Target, large ribosomal subunit protein uL23 (Terrabacteria group): MASAYDIVLKPIITENTMDLAQAKKYTFKVAKDATRTQVKNAVEQAFEVEVAKVNIVNVNGKAKRLGRTAGRTAAYKKAIVTLTENSKTIEFFESL

Starting antibody Fv: VH: QVQLVQSGAEVKKPGASVKVSCKASGYTFTNHIMHWVRQAPGQGLEWMGRINIYYGLIKYAPRLQDRVTMTRDTSTSTVYMELSSLRSEDTAVYYCARTENYKYAYWGQGTTVTVSS VL: DVVMTQSPLSLPVTLGQPASISCKSSQSLVNRRGKTLLNWFQQRPGQSPRRLIYENSKRASGVPDRFSGSGSGTDFTLKISRVEAEDVGVYYCMQKLKDLDTFGQGTRLEIK

Predicted complex (target, then binder):
Amino acid sequence: MASAYDIVLKPIITENTMDLAQAKKYTFKVAKDATRTQVKNAVEQAFEVEVAKVNIVNVNGKAKRLGRTAGRTAAYKKAIVTLTENSKTIEFFESL
Amino acid sequence: QVQLVQSGAEVKKPGASVKVSCKASGYTFTNHIMHWVRQAPGQGLEWMGRINIYYGLIKYAPRLQDRVTMTRDTSTSTVYMELSSLRSEDTAVYYCARTENYKYAYWGQGTTVTVSS
Amino acid sequence: DVVMTQSPLSLPVTLGQPASISCKSSQSLVNRRGKTLLNWFQQRPGQSPRRLIYENSKRASGVPDRFSGSGSGTDFTLKISRVEAEDVGVYYCMQKLKDLDTFGQGTRLEIK
Repeated sequence: MASAYDIVLKPIITENTMDLAQAKKYTFKVAKDATRTQVKNAVEQAFEVEVAKVNIVNVNGKAKRLGRTAGRTAAYKKAIVTLTENSKTIEFFESL
Repeated sequence: QVQLVQSGAEVKKPGASVKVSCKASGYTFTNHIMHWVRQAPGQGLEWMGRINIYYGLIKYAPRLQDRVTMTRDTSTSTVYMELSSLRSEDTAVYYCARTENYKYAYWGQGTTVTVSS
Repeated sequence: DVVMTQSPLSLPVTLGQPASISCKSSQSLVNRRGKTLLNWFQQRPGQSPRRLIYENSKRASGVPDRFSGSGSGTDFTLKISRVEAEDVGVYYCMQKLKDLDTFGQGTRLEIK
């Protein structure tokens, strides 16, 4: 079986996402083909929390220069995972 | 098959520290949360904390958070629990336990720590 | 913190008779999906704890059907329909819904 960590790749930590975490909303980079249900199940398995909903955001690559060449940053999928009110928390801030 | 094998018994004096190891085998170490639970003689079970092995994210029981440190070494599939500033009431059997789907499915054999002056 | 309170703390029972252990939580243990995240563990003398019941009423693999769990939101019961000699030990309830896992004090089951 695929690991939860094949679906939920890493947390996305910024000032905005840490503010959201105070409201039990957590942001992750997820597999490009991940569905909402796969993300929900993966987060619940990985952190032993209860997910209320998942919002998916597809982020397109951006144009950039690498010296004299043009390229694009990699496209990726992120998920904003909202936990239920009574769920355990995920404590990214205190571990970083 | 899943096994959790803990380090041997320790005798310590008050004020010292103890570090208990829990070596996991039979599964993908990084995919599961590890918990530590202790049991004083003749007493019930007390949850000490948990560690998400993949990210190294930790939650400690508030009563112990100033004295307990949990770490992991993914290269040896081993989780450690260190308790500092030992007191006589820290005399207990210390267990590691792995969960699966919110269940404490697998427990180590326990490590007896005796704190005596 | 969620406080888990067990009663009785000591339960002497005659072999072959039923036993009943109560556990009360200071807060509801029902999640939004209607699941009750209440567990029961058995600890036989000199052994590590083992799981008996999860989600209030589901038996773990290898647990005899004489063990059953029931209850609602804050009031839970573990029943043993017919106590056998190997059932001697301490029984713990534990909640896994709230941020800190918490155990009851334990109920020591003894044969009269």

The site on uL23 combined a largely hydrophobic patch around Tyr5, Phe47 and Phe92, an acidic stretch containing Glu44, Glu48 and Glu50, and a loop running through Asn86, Lys88, Thr89 and Glu91. All structures and changes in binding were predicted by computation, and none was checked by experiment.

Antibody residues are marked VH or VL, and unmarked residues belong to the target. Numbering is sequential along each chain. Each round modified the best design so far, called the parent.

## Round 1: VL Asp101Ile

VL Asp101, in CDR-L3, formed a salt bridge with target Lys88. The predicted outcome of substituting isoleucine was a large loss of binding. No reliable pose emerged, but an uncharged side chain would presumably have left the lysine without its partner.

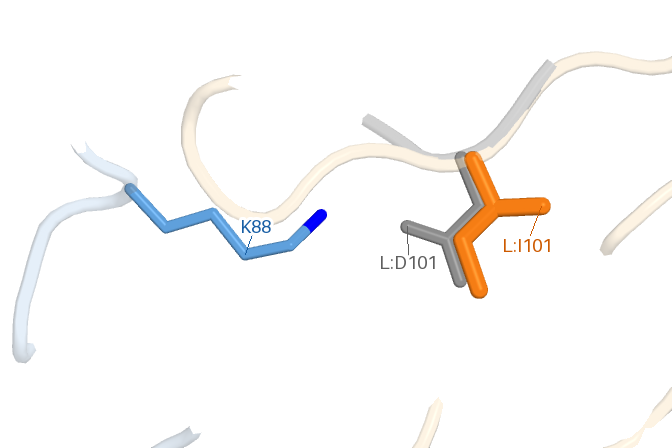
VL Asp101Ile overlaid on the parent's pose, with the old side chain gray, the new one orange and target Lys88 blue. Throughout, dashed lines are the polar contacts of just the one model drawn; only those that persist from model to model count as bonds in the text.

## Round 2: VL Asp101Trp

The same partner of Lys88 was changed to tryptophan. With this substitution, the modelled complex seemed much more loosely bound, and its geometry was uncertain. Aromatic and aliphatic replacements had both fared badly, suggesting that the negative charge mattered.

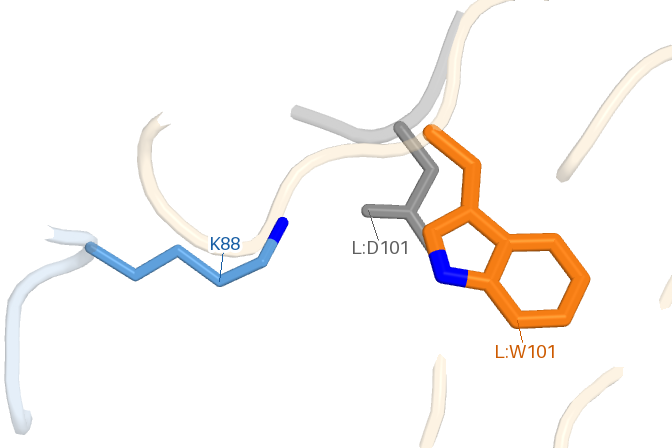
VL Asp101Trp overlaid on the parent's pose beside target Lys88.

## Round 3: VL Lys98Asn

VL Lys98, in CDR-L3, hydrogen-bonded to Asn86 and, through its own backbone, to Lys88. Introducing asparagine was expected to make binding much weaker. The new contacts could not be established, though asparagine may have been too short to reach Asn86.

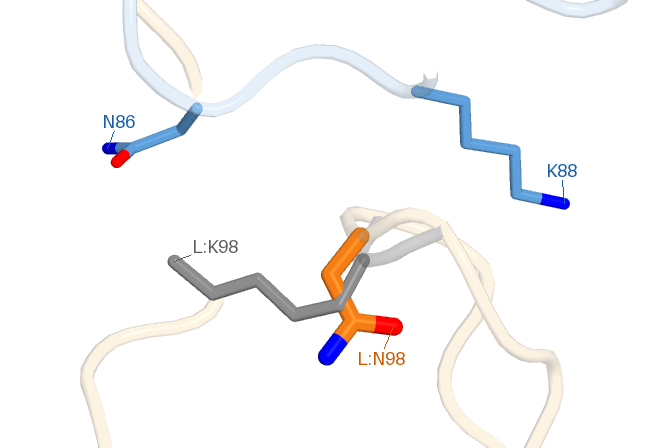
VL Lys98Asn with target Asn86 and Lys88.

## Round 4: VH Tyr55Ile and VL Asp101Trp

VH Tyr55, in CDR-H2, lay against Tyr5, Lys10, Pro11 and Phe47 and hydrogen-bonded to the Leu9 backbone, while VL Asp101 paired with Lys88. By the model's reckoning, the variant was a far weaker binder than the parent. It had no dependable pose. VL Asp101Trp had already been damaging alone, so the isoleucine's effect could not be judged.

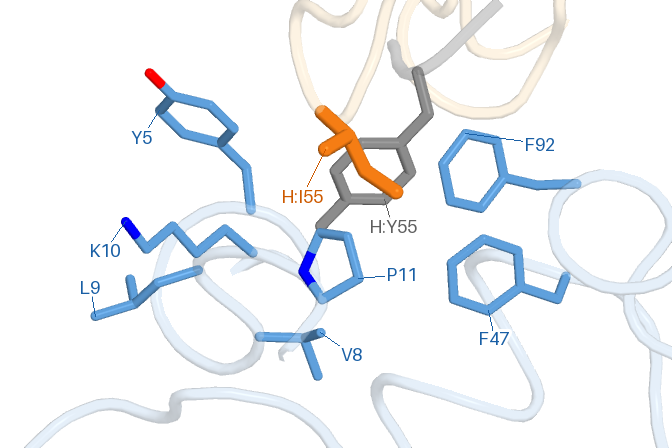
VH Tyr55Ile among target Tyr5, Leu9, Lys10, Pro11 and Phe47.

## Round 5: VH Tyr54Met and VH Tyr55Val

Both CDR-H2 tyrosines rested on target Tyr5, with VH Tyr55 also reaching Leu9, Lys10, Pro11 and Phe47. The computed outcome of replacing them was a large loss of binding. The variant could not be placed reliably. Removing both rings probably left the hydrophobic patch poorly covered.

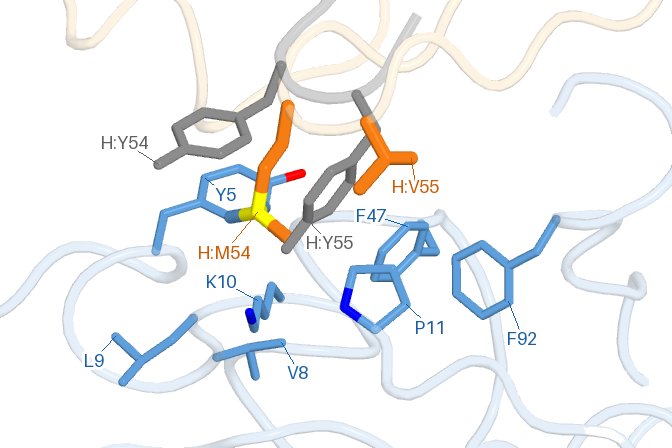
VH Tyr54Met and VH Tyr55Val near target Tyr5, Lys10, Pro11 and Phe47.

## Round 6: VH Ile33Phe and VH Tyr54Asn

VH Ile33, in CDR-H1, sat against Phe47 and Glu48, and VH Tyr54 against Tyr5. With both substitutions, the predicted complex seemed far more loosely bound. Crowding by phenylalanine or loss of the tyrosine ring could have been responsible, but there was no trustworthy structure to consult.

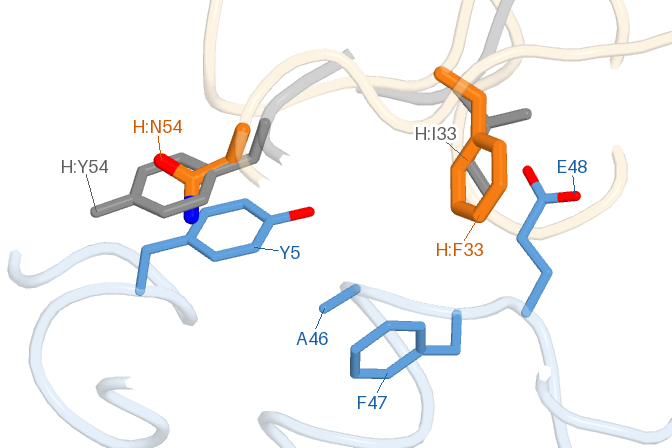
VH Ile33Phe and VH Tyr54Asn with target Tyr5, Ala46, Phe47 and Glu48.

## Round 7: VH Ile33Gly and VL Arg33Lys

VH Ile33 touched Phe47 and Glu48. VL Arg33, in CDR-L1, formed salt bridges with Glu44 and Glu50, close to the like-charged Lys40. Adding the pair was predicted to leave binding about the same, and the parent was retained.

Glycine made no steady contact, while lysine stayed near Lys40 and kept only the Glu44 bridge. The contacts did not explain why these losses cost so little.

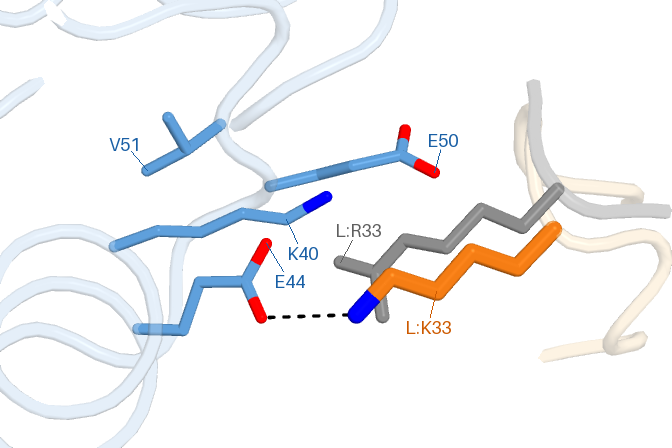
VL Arg33Lys with target Lys40, Glu44, Glu50 and Val51.

## Round 8: VH Tyr55Arg and VL Asn31His

VH Tyr55 covered the patch around Tyr5 and Phe47, and VL Asn31, in CDR-L1, touched and hydrogen-bonded to Glu50. The model rated the variant a weaker binder than the parent. Its pose was uncertain. Arginine may have suited the hydrophobic surroundings poorly, or histidine may have disturbed the Glu50 bond.

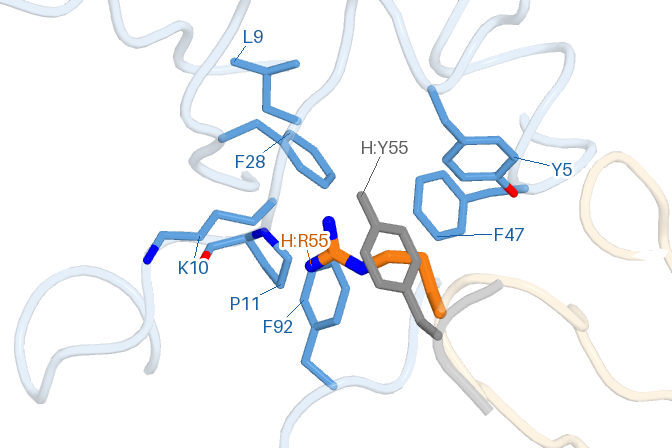
VH Tyr55Arg overlaid on the parent's pose near target Tyr5, Lys10, Pro11 and Phe47.

## Round 9: VH Gly56Arg and VL Leu100Met

VH Gly56, in CDR-H2, had no lasting target contact, and VL Leu100, in CDR-L3, only grazed Lys88. The predicted outcome was a loss of binding. No firm pose was obtained, and the parent's contacts offered little explanation, although replacing a glycine can strain a loop.

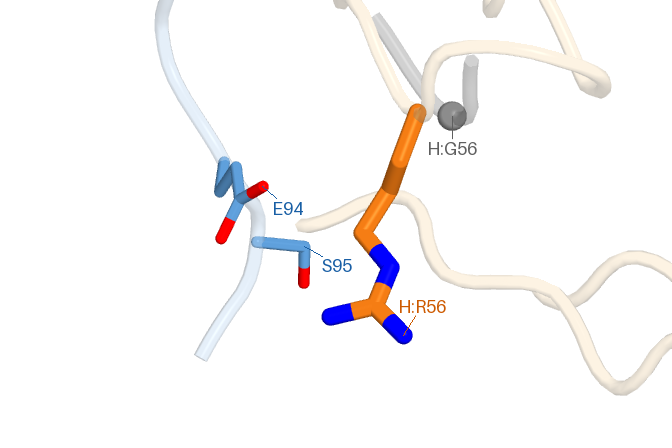
VH Gly56Arg with target Glu94 and Ser95.

## Round 10: VL Asp99Gly

VL Asp99, in CDR-L3, leaned on Lys88 and hydrogen-bonded to the side chain and backbone of Thr89, near the like-charged Glu91. With glycine there, the modelled complex seemed more loosely bound. Its geometry was unresolved, but the lost bonds plausibly outweighed any relief from repulsion.

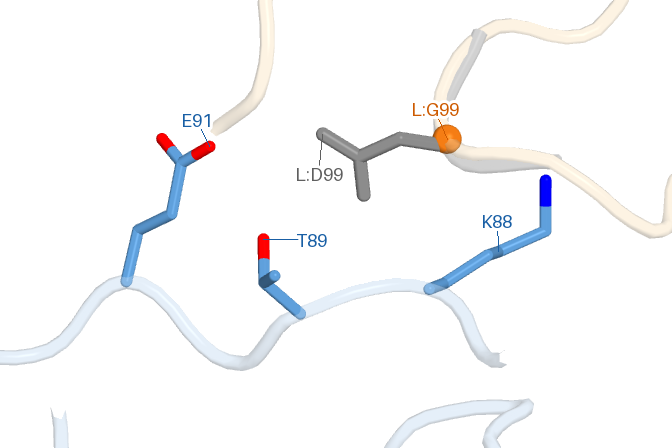
VL Asp99Gly overlaid on the parent's pose with target Lys88, Thr89 and Glu91.

## Round 11: VH Asn31His and VL Arg32Gly

VH Asn31, in CDR-H1, only brushed Ser3 and Tyr5. VL Arg32, in CDR-L1, rested on Thr84 and hydrogen-bonded to Glu50 through its own backbone. Adding these substitutions was expected to make binding much tighter, and the variant became the parent.

VH His31 packed against Tyr5 and bonded to it through its own backbone, while VL Gly32 kept the Glu50 bond, which needed no side chain. Elsewhere, VH Tyr55 gained packing with Val8, VH Leu57 with Phe47 and VL Asp99 with Thr89. Hydrogen bonds from VH Asn52 to Tyr5 and from VH Tyr55 to the Leu9 backbone disappeared. A closer fit over the hydrophobic patch was a likely reason for the gain, but neither substitution was tested alone.

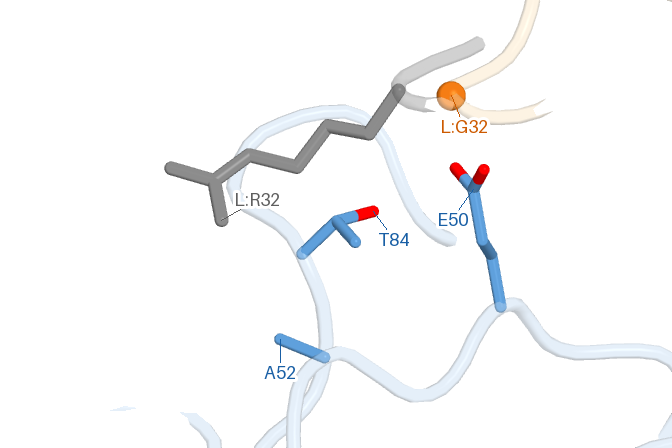
VL Arg32Gly with target Glu50, Ala52 and Thr84.

## Round 12: VH Tyr102Trp and VH Ala105Asp

In CDR-H3, VH Tyr102 lay against Glu48 and hydrogen-bonded to the Val49 backbone, whereas VH Ala105 had no consistent contact. By the model's reckoning, the variant was a stronger binder than the parent, and both substitutions were carried forward.

VH Trp102 packed against both Glu48 and Val49, and its backbone bonded to Glu48. VH Asp105 still made no steady contact. The broader indole ring may have covered this stretch better, though an indirect contribution from the aspartate could not be excluded.

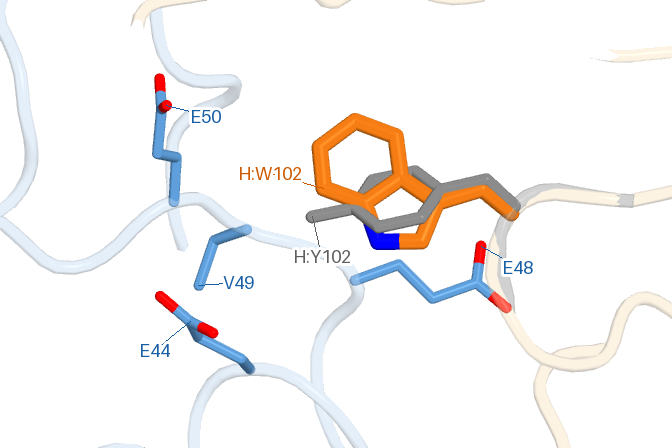
VH Tyr102Trp with target Glu44, Glu48, Val49 and Glu50.

## Round 13: VH Thr30Phe and VH Glu100Asn

VH Thr30, in CDR-H1, lightly touched Tyr5, as VH Glu100, in CDR-H3, did Glu48. The computed outcome of the pair was a large loss of binding. Phenylalanine still only skimmed Tyr5, asparagine grazed Gln45, and VH Tyr55 gained packing with Pro11. These small shifts did not account for the result.

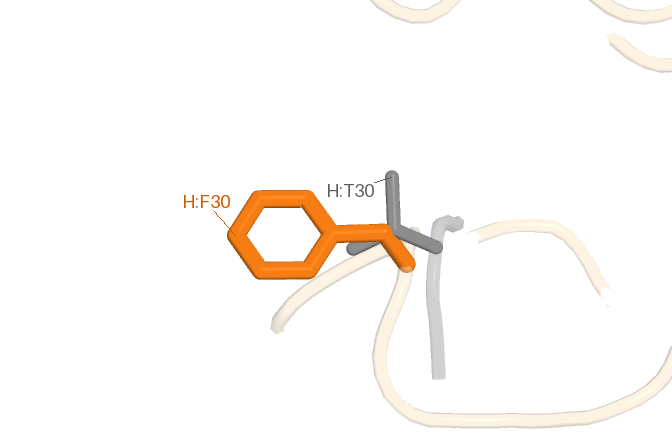
VH Thr30Phe, with no target residue near enough to be drawn.

## Round 14: VL Lys96Thr

VL Lys96, in CDR-L3, formed a salt bridge with Glu48. Its backbone bonded to Lys88, whose positive charge lay close to its own. With threonine, the predicted complex seemed more tightly bound, and this variant became the parent.

VL Thr96 kept the backbone bond, and the backbone of VH Asn101 gained one to Glu48. The salt bridge was lost, as were some Glu50 contacts from VL Asn31 and VL Arg33. Reduced repulsion beside Lys88, perhaps helped by the new bond, probably outweighed those losses.

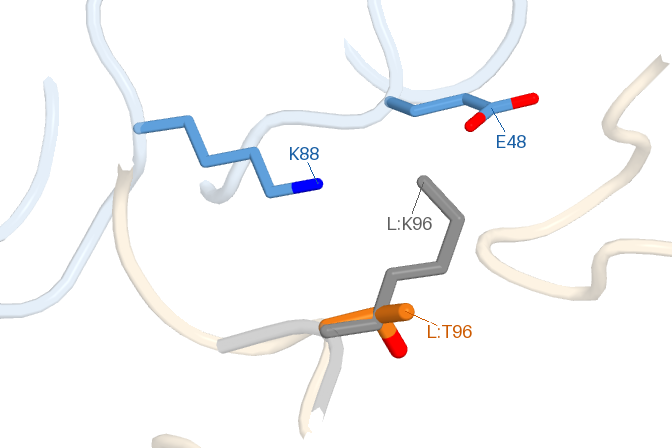
VL Lys96Thr with target Glu48 and Lys88.

## Round 15: VH Trp102His and VL Val30Ala

VH Trp102 hydrogen-bonded with Glu48 and covered both it and Val49. VL Val30, in CDR-L1, had no stable contact. Adding the pair was predicted to make no real difference to binding, so the parent stayed.

Histidine preserved the Glu48 interactions but lost the Val49 packing, and alanine did not engage the target. VL Arg33 gained contacts with Glu50 and the Val51 backbone, which may have compensated for the smaller ring.

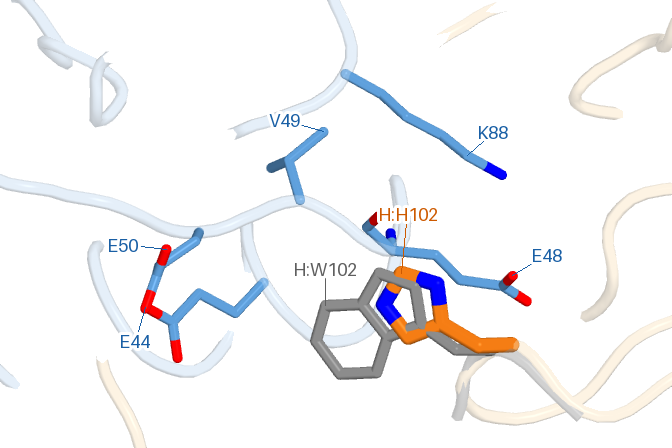
VH Trp102His with target Glu44, Glu48, Val49, Glu50 and Lys88.

## Round 16: VH Ile53Pro

VH Ile53, in CDR-H2, made no persistent contact with the target. The model judged the proline variant about as good a binder as the parent, which was kept. Proline made no steady contact either, and the loop apparently tolerated its restricted backbone.

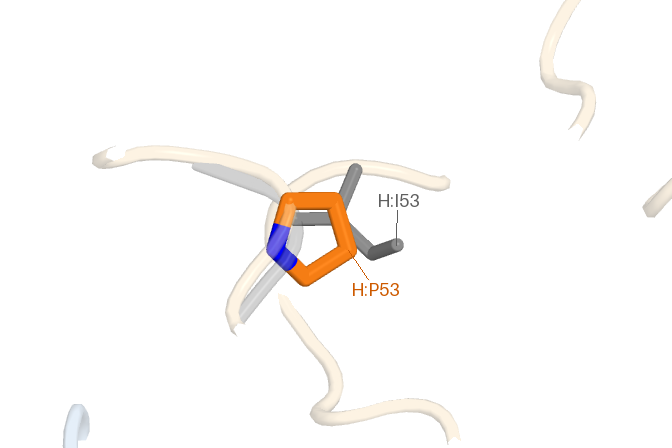
VH Ile53Pro, with no target residue within drawing distance.

## Round 17: VH Tyr55Val

In this parent, VH Tyr55 nestled against Tyr5, Val8, Lys10 and Phe47 and hydrogen-bonded to the Val8 backbone. The predicted outcome of substituting valine was a loss of binding.

Valine touched only Pro11 and Phe47. VH Leu57 also lost its Phe47 contact, and VH Trp102 the bond from its backbone to Glu48. A short side chain without a hydroxyl seemed unable to span the patch or anchor to the target backbone.

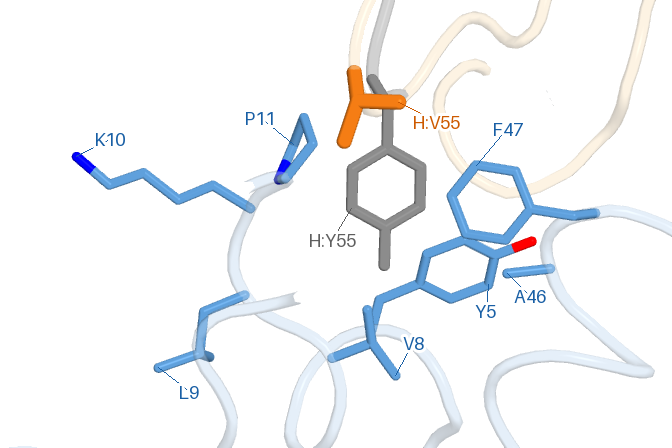
VH Tyr55Val among target Tyr5, Val8, Lys10, Pro11 and Phe47.

## Round 18: VH Tyr55Leu and VH Leu57Phe

VH Tyr55 held those same contacts from Tyr5 to Phe47, and its CDR-H2 neighbor VH Leu57 lay against Phe47, Glu91 and Phe92. By the model's reckoning, the variant was a far weaker binder than the parent.

VH Leu55 now met Phe92, and VH Phe57 met Ala21 and Gln22. The backbones of VH His31 and VH Trp102 lost their bonds to Tyr5 and Glu48, respectively. The changed partners suggested that the antibody had shifted on the target.

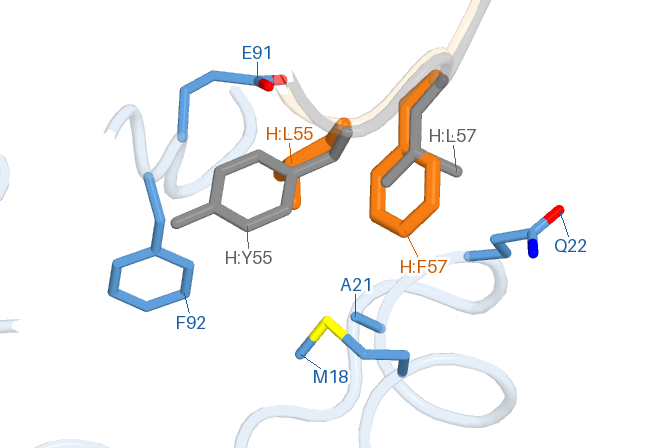
VH Tyr55Leu and VH Leu57Phe, with the parent overlaid on the new pose, near target Met18, Ala21, Gln22, Glu91 and Phe92.

## Best design

The best design came from round 14 and was predicted to bind far more tightly than the start, with a confidently modelled interface. It carried Asn31His, Tyr102Trp and Ala105Asp in VH, and Arg32Gly and Lys96Thr in VL.

Final sequence: VH: QVQLVQSGAEVKKPGASVKVSCKASGYTFTHHIMHWVRQAPGQGLEWMGRINIYYGLIKYAPRLQDRVTMTRDTSTSTVYMELSSLRSEDTAVYYCARTENWKYDYWGQGTTVTVSS VL: DVVMTQSPLSLPVTLGQPASISCKSSQSLVNGRGKTLLNWFQQRPGQSPRRLIYENSKRASGVPDRFSGSGSGTDFTLKISRVEAEDVGVYYCMQTLKDLDTFGQGTRLEIK

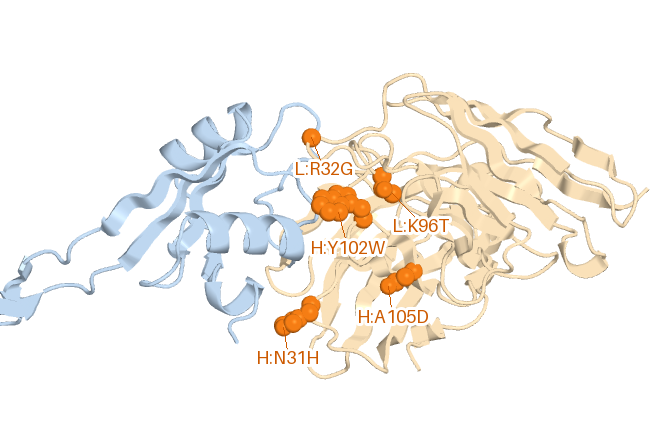
The whole final complex, with the target pale blue, the binder pale orange and side chains that differ from the start as orange spheres.

## What the target wanted

Over the Tyr5 and Phe47 patch, the predictions favored broad ring packing, most clearly from tyrosine at VH 55. Every variant replacing it fared worse, although only valine was tested alone. VH His31, VH Tyr54 and VH Leu57 completed that surface in the best design.

Along the acidic stretch, the favored designs had a ring at VH 102, with tryptophan in the best and histidine comparable in a paired substitution. They kept a positive side chain at VL 33 facing Glu44, while glycine sufficed at VL 32 for the backbone bond to Glu50.

At the Lys88 loop, the predictions favored aspartate at VL 101 for the salt bridge, aspartate at VL 99 for Thr89, a long lysine at VL 98 for Asn86, and neutral threonine at VL 96. They argued against hydrophobic residues at VL 101, shortening VL 98 or VL 99, a positive charge at VL 96, and giving up the ring at VH 55.